Q: Which surface of the target, a DsrE family protein, does this 68-residue minibinder come to cover?

Target sequence: MKVAYVISSDNSRKILRDMIIPQLEQGIHGAEVVGMFFVFDNTFMLLEGTEIGERLSALHEKTGMVLLACDQCAIEREIQDRLVSGAAIGCFPILYPTLGSAGAEQIITL

Starting binder: SPPEEFAESFARNTMPIEYRMFVERHGLDEDDEESPEAFIEDMLDQMKDGVSPEELEIFRKAFEKAAS

Structure prediction before any mutation:
């Protein structure tokens, strides 16, 4: 099953760091993740030099998984120019055709 | 999954977040009954170049259902 995640809650960081990212790196995650969309304070996870951000960047290079930070959220936090390689800013409606072309079947909010 | 199921999943998971940001960005009232309609039209306008007219109608119905 191909899915995209919306990373929007206080618990999203722990779930990503401790479960999803390790599973993706080991090839044992139960779904193919075609994209991740980061909102609010979760956009800080895509900052260059962070453990989570650099691991996500490496997964992007390996799999083509889309990494998108909400443009409004990133700009308000003044990080839009300091995101990891492979991450971009934008809004979720523009991401939707890309996810559909990649064959995404579900959107899951964390 | 069918296009309808994906459109409904997209609407359920993104509209509460995107709608709040939309009303804030445009200086609208979140509780005004016209604000959800303006949001849906803006979303569909942004999507129209990437999907067929038939797909747009599926999304319109999904967005309207999620907004009700």
């Amino acid at each position: 099953m191909k899915v995209a995640y919306v990373i929007s809650s206080d618990n999203s960081r722990k779930i990503l760091r401790d479960m999803i990212i390790p599973q993706l790196e080991q090839g044992i995650h139960g779904a193919e993740v075609v994209g991740m969309f980061f909102v609010f304070d979760n956009t800080f996870m895509l900052l260059e030099g962070t453990e989570i951000g650099e691991r996500l960047s490496a997964l992007h290079e390996k799999t083509g998984m889309v990494l998108l930070a909400c443009d409004q959220c990133a700009i308000e936090r003044e990080i839009q120019d300091r995101l990891v390689s492979g991450a971009a800013i934008g809004c979720f409606p523009i991401l939707y055709p890309t996810l559909g072309s990649a064959g995404a079947e579900q959107i899951i909010t964390l | 999954s069918p296009p309808e199921e994906f459109a409904e999943s997209f609407a359920r998971n993104t509209m509460p977040i995107e709608y709040r940001m939309f009303v804030e960005r445009h200086g609208l009232d979140e509780d005004d009954e016209e604000s959800p309609e303006a949001f849906i039209e803006d979303m569909l306008d942004q999507m129209k170049d990437g999907v067929s007219p038939e797909e747009l109608e599926i999304f319109r119905k999904a967005f309207e259902k999620a907004a009700s």

A: A largely hydrophobic patch where helices meet strands. Every structure and statement about binding here comes from computation, not experiment.

Q: Trial 1 edits the binder from T to F at position 14, E to R at position 18 and F to E at position 59. What happens?

A: Predicted affinity falls, so the start remains the working design. Neither version has a reliable placement on the target, so contacts cannot explain the drop.

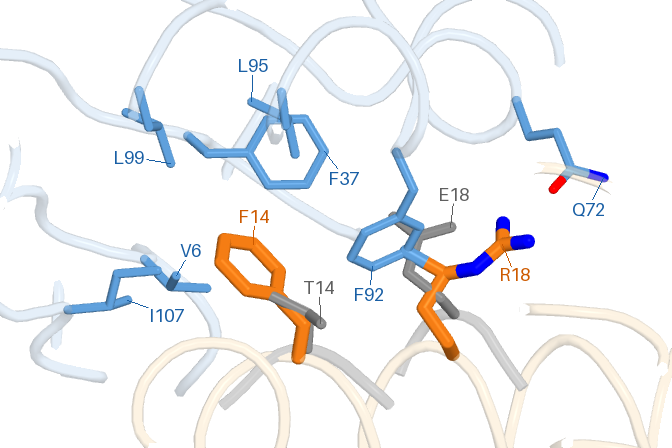
T to F at position 14 and E to R at position 18 near target F37 and F92, with old side chains gray, new ones orange and target residues blue. In every panel, a dashed line is a polar contact in that particular model; a bond that most other predictions lack is treated as absent in the text.

Q: Trial 2 has S to Q at position 9, F to I at position 10 and T to M at position 14. Any effect?

A: Predicted affinity is about the same. The placement stays uncertain, and the edits are dropped.

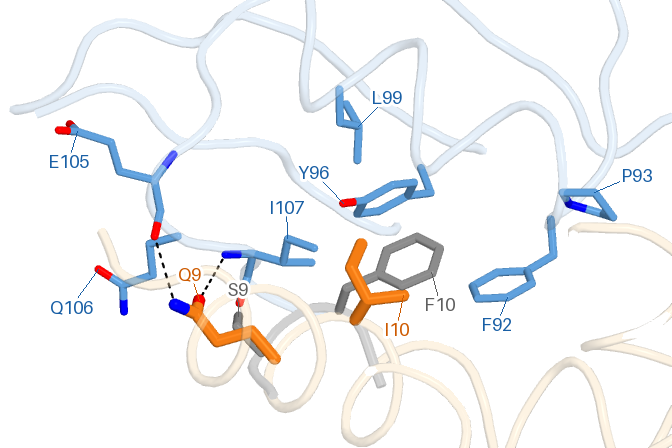
F to I at position 10 and S to Q at position 9 near target Y96 and I107.

Q: What about trial 3, E to H at position 5 and F to Y at position 6?

A: Predicted affinity rises sharply, making this the working design. The binder now adopts a definite position. On its first helix, H5 hydrogen-bonds to the backbone of target E105. Binder Y6 bonds to the backbone of target Y96 and G100 and rests against both, along with L99, A104 and I107. Its ring plausibly suits this nonpolar spot, while removing a negative charge near target E105 may also help. Neither edit can take sole credit.

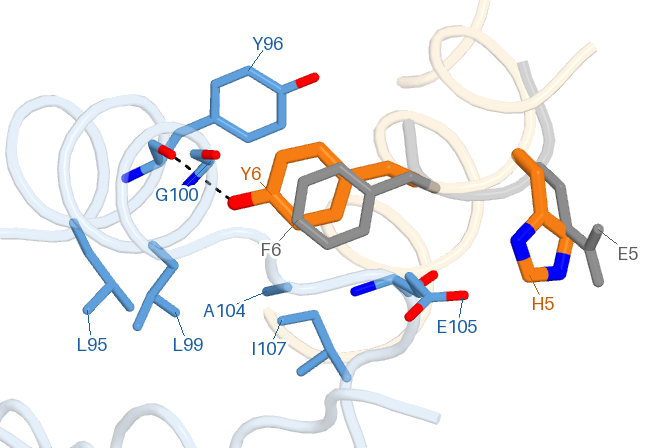
F to Y at position 6 and E to H at position 5 near target Y96, G100 and E105.

Q: And trial 4, Y to F at position 6 with S to Q at position 9?

A: The modelled interaction gets much weaker, and both edits are discarded. Binder Y6 and S9 had hydrogen-bonded to the target backbone, S9 at I107, but the variant has no dependable placement. Phenylalanine lacks the hydroxyl and glutamine may be too long, though their effects are not separated.

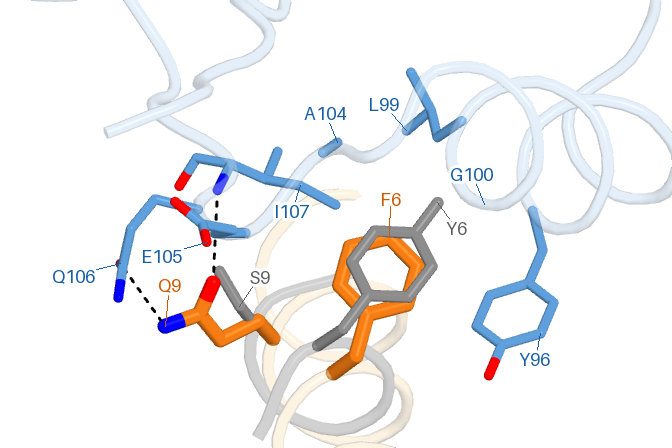
Y to F at position 6 and S to Q at position 9 near target G100 and I107.

Q: How does trial 5 fare, with A to Q at position 7 and Q to W at position 46?

A: Predicted affinity is essentially unchanged, so the working design stays. Position 7 still touches target Y96, and position 46 target P93. Elsewhere, binder M15 and M47 gain target F92 and binder E55 hydrogen-bonds to target Y96, while binder M21 and M43 lose target Q72 and P93, respectively. These shifts may cancel.

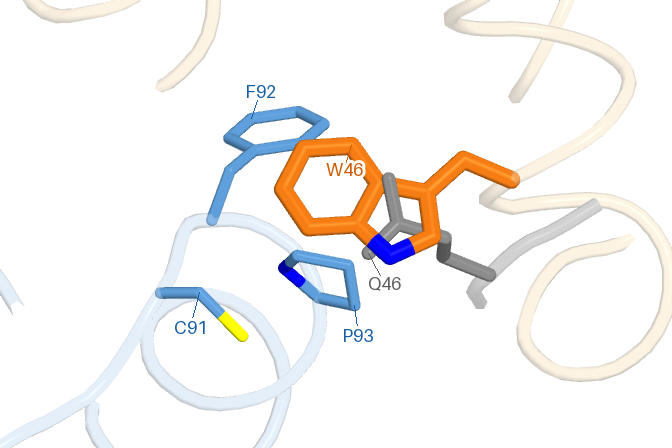
Q to W at position 46 near target F92 and P93.

Q: Trial 6 brings S to A at position 9, I to F at position 17 and G to H at position 50. The result?

A: Predicted affinity is far lower, and nothing is kept. The binder no longer settles in a clear position. Alanine cannot make serine's side-chain bond to target I107, and phenylalanine may crowd target V39, F40 and F92, where binder I17 sat. Binder G50 had only grazed target P97. The blame cannot be assigned.

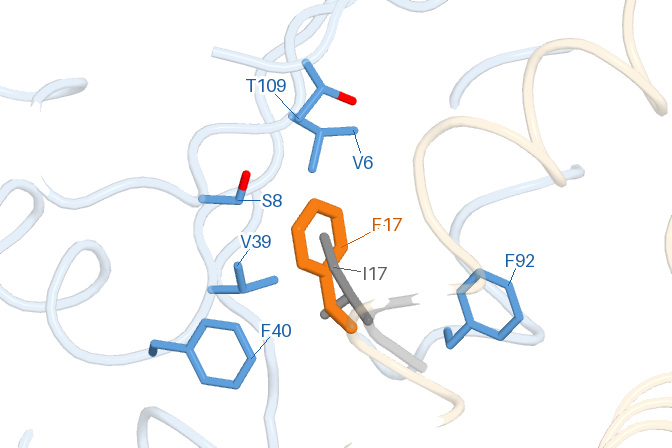
I to F at position 17 near target V39, F40 and F92.

Q: What of trial 7, Y to F at position 6, R to W at position 20 and M to Q at position 21?

A: Predicted affinity falls steeply, and the edits are dropped. The placement becomes unreliable. Besides losing the Y6 hydroxyl, the binder swaps M21, which lay against target F40 and Q72, for something more polar, possibly a poorer partner for the ring. Binder R20 had no consistent contact.

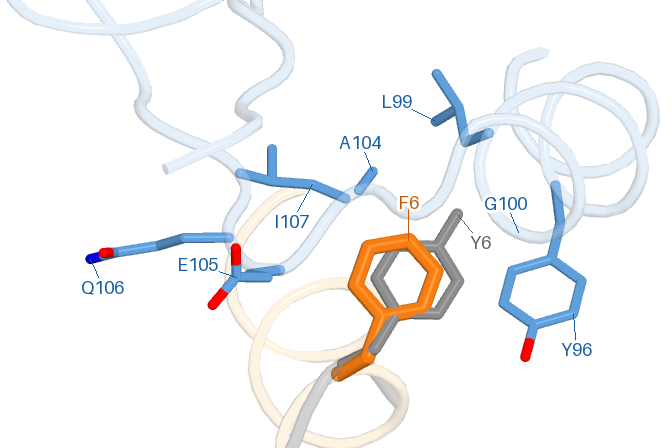
Y to F at position 6 near target Y96 and G100.

Q: Trial 8 combines A to K at position 7, M to Q at position 43 and F to L at position 59. What follows?

A: A much weaker modelled interaction, so the working design stands. Binder A7 and F59 had touched target Y96, and binder M43 target F92 and P93. Added charge and polarity may suit that hydrophobic stretch poorly, but the variant's position is too uncertain to tell.

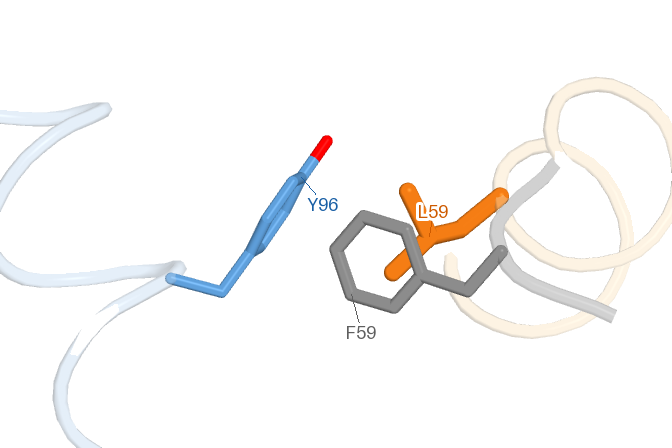
F to L at position 59 near target Y96, with the variant laid onto the earlier design's pose.

Q: And trial 9, F to Q at position 10 with M to L at position 21?

A: Predicted affinity is much lower, and neither edit stays. No trustworthy arrangement emerges. Binder F10 had nestled among target F92, L95, Y96 and I107, where an amide is probably a poor substitute. Leucine may also fit target F40 and Q72 less well than flexible methionine.

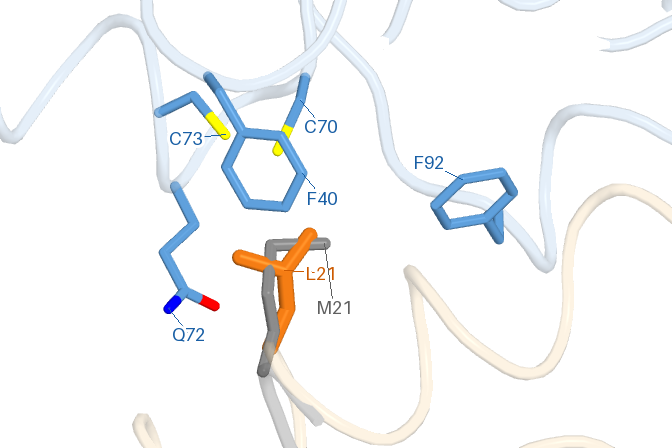
M to L at position 21 near target F40 and Q72.

Q: What does trial 10 do, with Y to F at position 6, N to S at position 13 and E to M at position 18?

A: Predicted affinity falls, and the edits are set aside. Binder F6 fills the same site without tyrosine's hydrogen bonds. Binder S13 keeps its links to target I107 and its own backbone's bond to target T109, but loses asparagine's side-chain bonds to T109, perhaps for lack of reach. Position 18 touches target F92 either way.

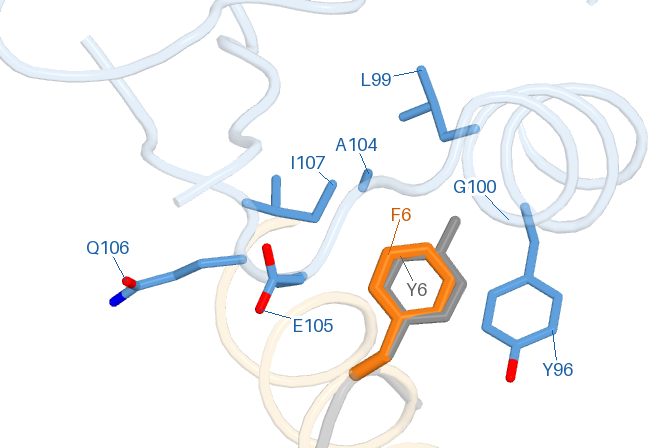
Y to F at position 6 near target L99, A104 and I107.

Q: Trial 11 pairs I to L at position 17 with M to Y at position 21. How does it compare?

A: The modelled interaction gets weaker, so neither is kept. Binder L17 retains target V39, F40 and F92. Binder Y21 only brushes target F40, Q72 and C73, whereas methionine sat snugly against the first two, suggesting that the rigid ring fits less well.

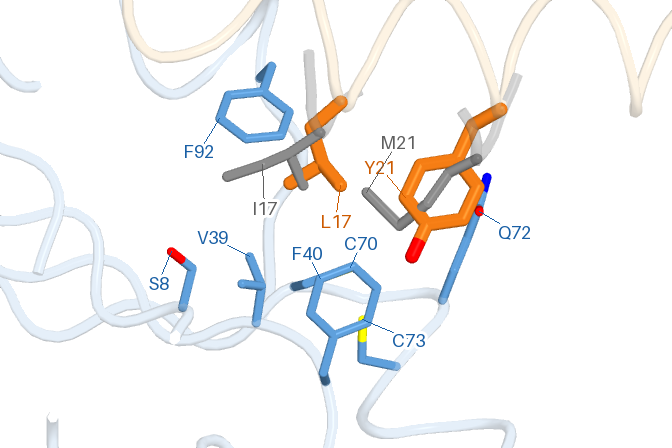
I to L at position 17 and M to Y at position 21 near target V39, F40 and Q72.

Q: What about trial 12, G to H at position 50, I to L at position 58 and F to L at position 59?

A: Predicted affinity is far higher, and all three edits enter the working design. In the binder's loop, glycine had scarcely reached target P97; now H50 lies against target I94, and neighbouring V51 gains target P97. On the binder's third helix, L58 makes no lasting contact and L59 keeps target Y96. Binder Y6 loses target L99, and binder F10 target F92. Better loop packing may explain the gain, though no edit is isolated.

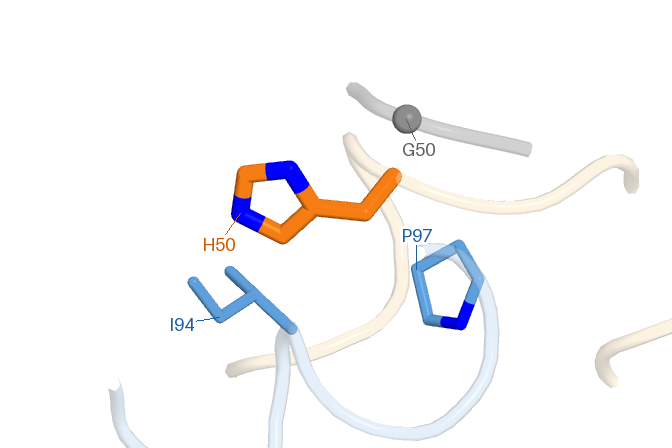
G to H at position 50 near target I94 and P97.

Q: Trial 13 has T to Y at position 14, Q to L at position 46 and V to Y at position 51. What happens?

A: Predicted affinity falls a long way, and the edits are discarded. Position 14 extends from target F92 to V6, F37 and L95 as well, positions 46 and 51 keep their partners, and some packing is gained nearby. However, binder N13 loses its side-chain bonds to target T109, and binder I17 loses target F92. The added bulk may displace the first helix.

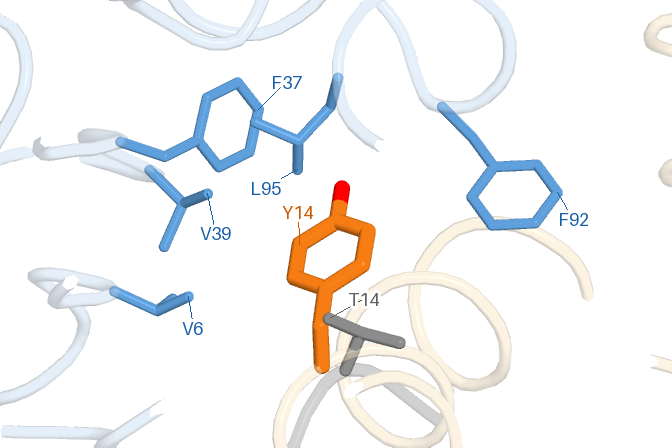
T to Y at position 14 near target V6, F37, F92 and L95.

Q: And trial 14, H to Q at position 5, F to I at position 10 and M to D at position 47?

A: The modelled interaction gets far weaker, leaving the working design unchanged. Binder Q5 loses the hydrogen bond that H5 now makes to target Q106, while binder I10 keeps phenylalanine's partners. Binder D47 retains target P93 but loses Y96, and binder M43 loses target P93. A short, charged side chain probably suits this nonpolar surface badly.

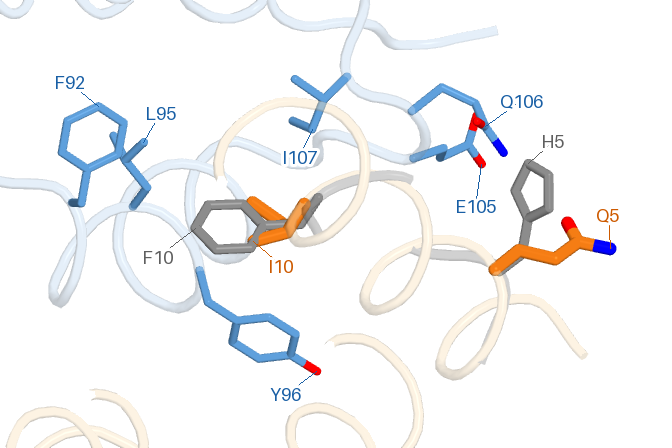
F to I at position 10 and H to Q at position 5 near target L95, Y96 and Q106.

Q: Trial 15 makes H to D at position 5, Y to R at position 6 and N to D at position 13. With what result?

A: Much lower predicted affinity, so none is retained. The binder cannot be placed with confidence. All three old residues hydrogen-bonded to the target, position 5 at Q106, position 6 at Y96 and G100, and position 13 at I107 and T109. Burying charges there is likely costly.

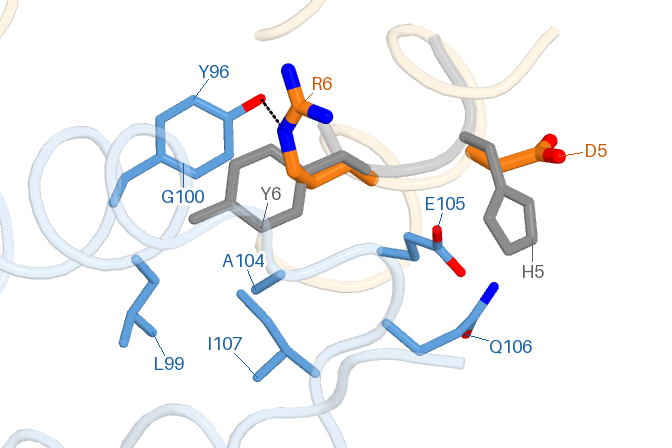
Y to R at position 6 and H to D at position 5 near target Y96, E105 and Q106.

Q: How about trial 16, M to Q at position 47 and L to A at position 59?

A: Predicted affinity falls sharply, and both are dropped. Binder M47 had covered target P93 and Y96, and binder L59 also met that tyrosine. The variant lacks a clear placement, perhaps because both edits remove hydrophobic surface.

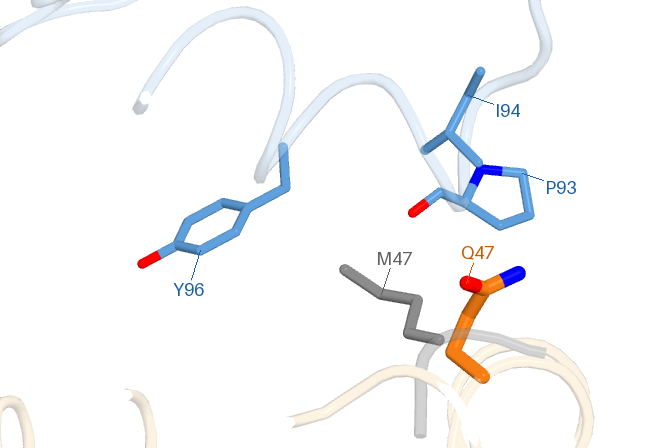
M to Q at position 47 near target P93 and Y96, with the variant laid onto the earlier design's pose.

Q: Trial 17 has Y to F at position 6, T to L at position 14 and K to R at position 65. How does it fare?

A: Predicted affinity rises, and this becomes the working design. Binder F6 gives up tyrosine's hydrogen bonds but regains target L99. Binder L14 trades target F92 for F37, L95 and I107, a plausible hydrophobic fit, while position 65 still has no regular contact. Binder F10 and Q46 gain target F92, and binder R20 gains target F40. Binder N13 loses its backbone's bond to target T109, and binder I17 and M43 lose target F92 and P93, respectively. Leucine may drive the gain, but it is not tested alone.

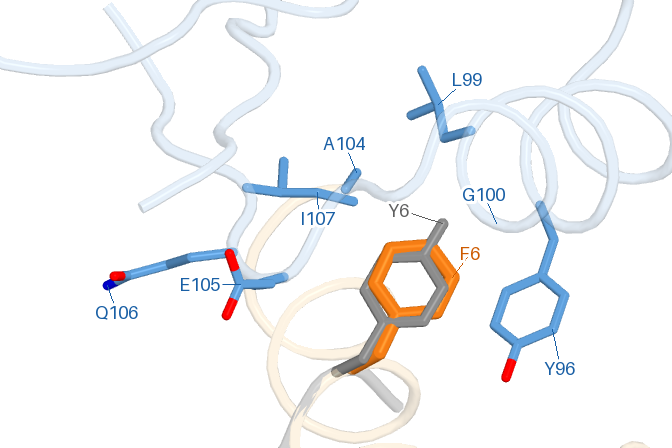
Y to F at position 6 near target Y96, L99 and I107.

Q: Which design is best overall?

A: The one from trial 17, with predicted affinity far higher than at the start: SPPEHFAESFARNLMPIEYRMFVERHGLDEDDEESPEAFIEDMLDQMKDHVSPEELELLRKAFERAAS

It carries H5, L14, H50, L58, L59 and R65, with position 6 back to phenylalanine.

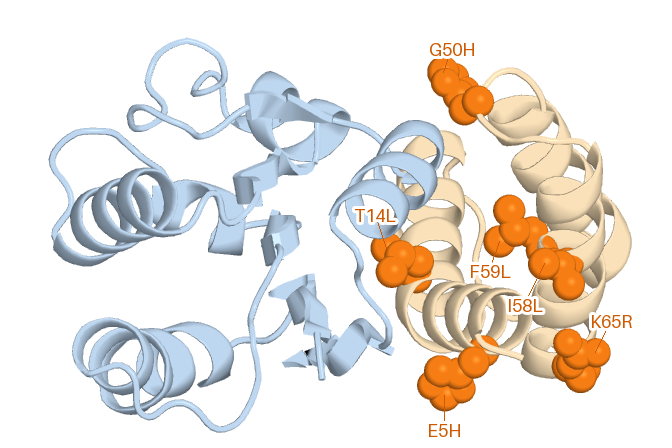
The whole final complex, with the target pale blue, the binder pale orange and side chains that differ from the start as orange spheres.

Q: What does this target want from a binder?

A: The predictions favor a hydrophobic face on the first helix: aromatic rings at positions 6 and 10 against target Y96 and I107, leucine at 14 toward target F37 and L95, and isoleucine at 17 and methionine at 21 by target F40. The hydroxyl at position 6 is dispensable in the best design. Small, neutral polar residues, binder S9 and N13, hydrogen-bond to the target strand holding I107 and T109.

Across target F92 to Y96, the predictions favor nonpolar binder M43, M47, V51 and L59, plus histidine at position 50. They argue against adding charge at positions 5, 6, 13 or 47, making hydrophobic contacts polar or very small, and putting large rings at 14, 17 or 21. Because the edits come in groups, each preference remains an inference.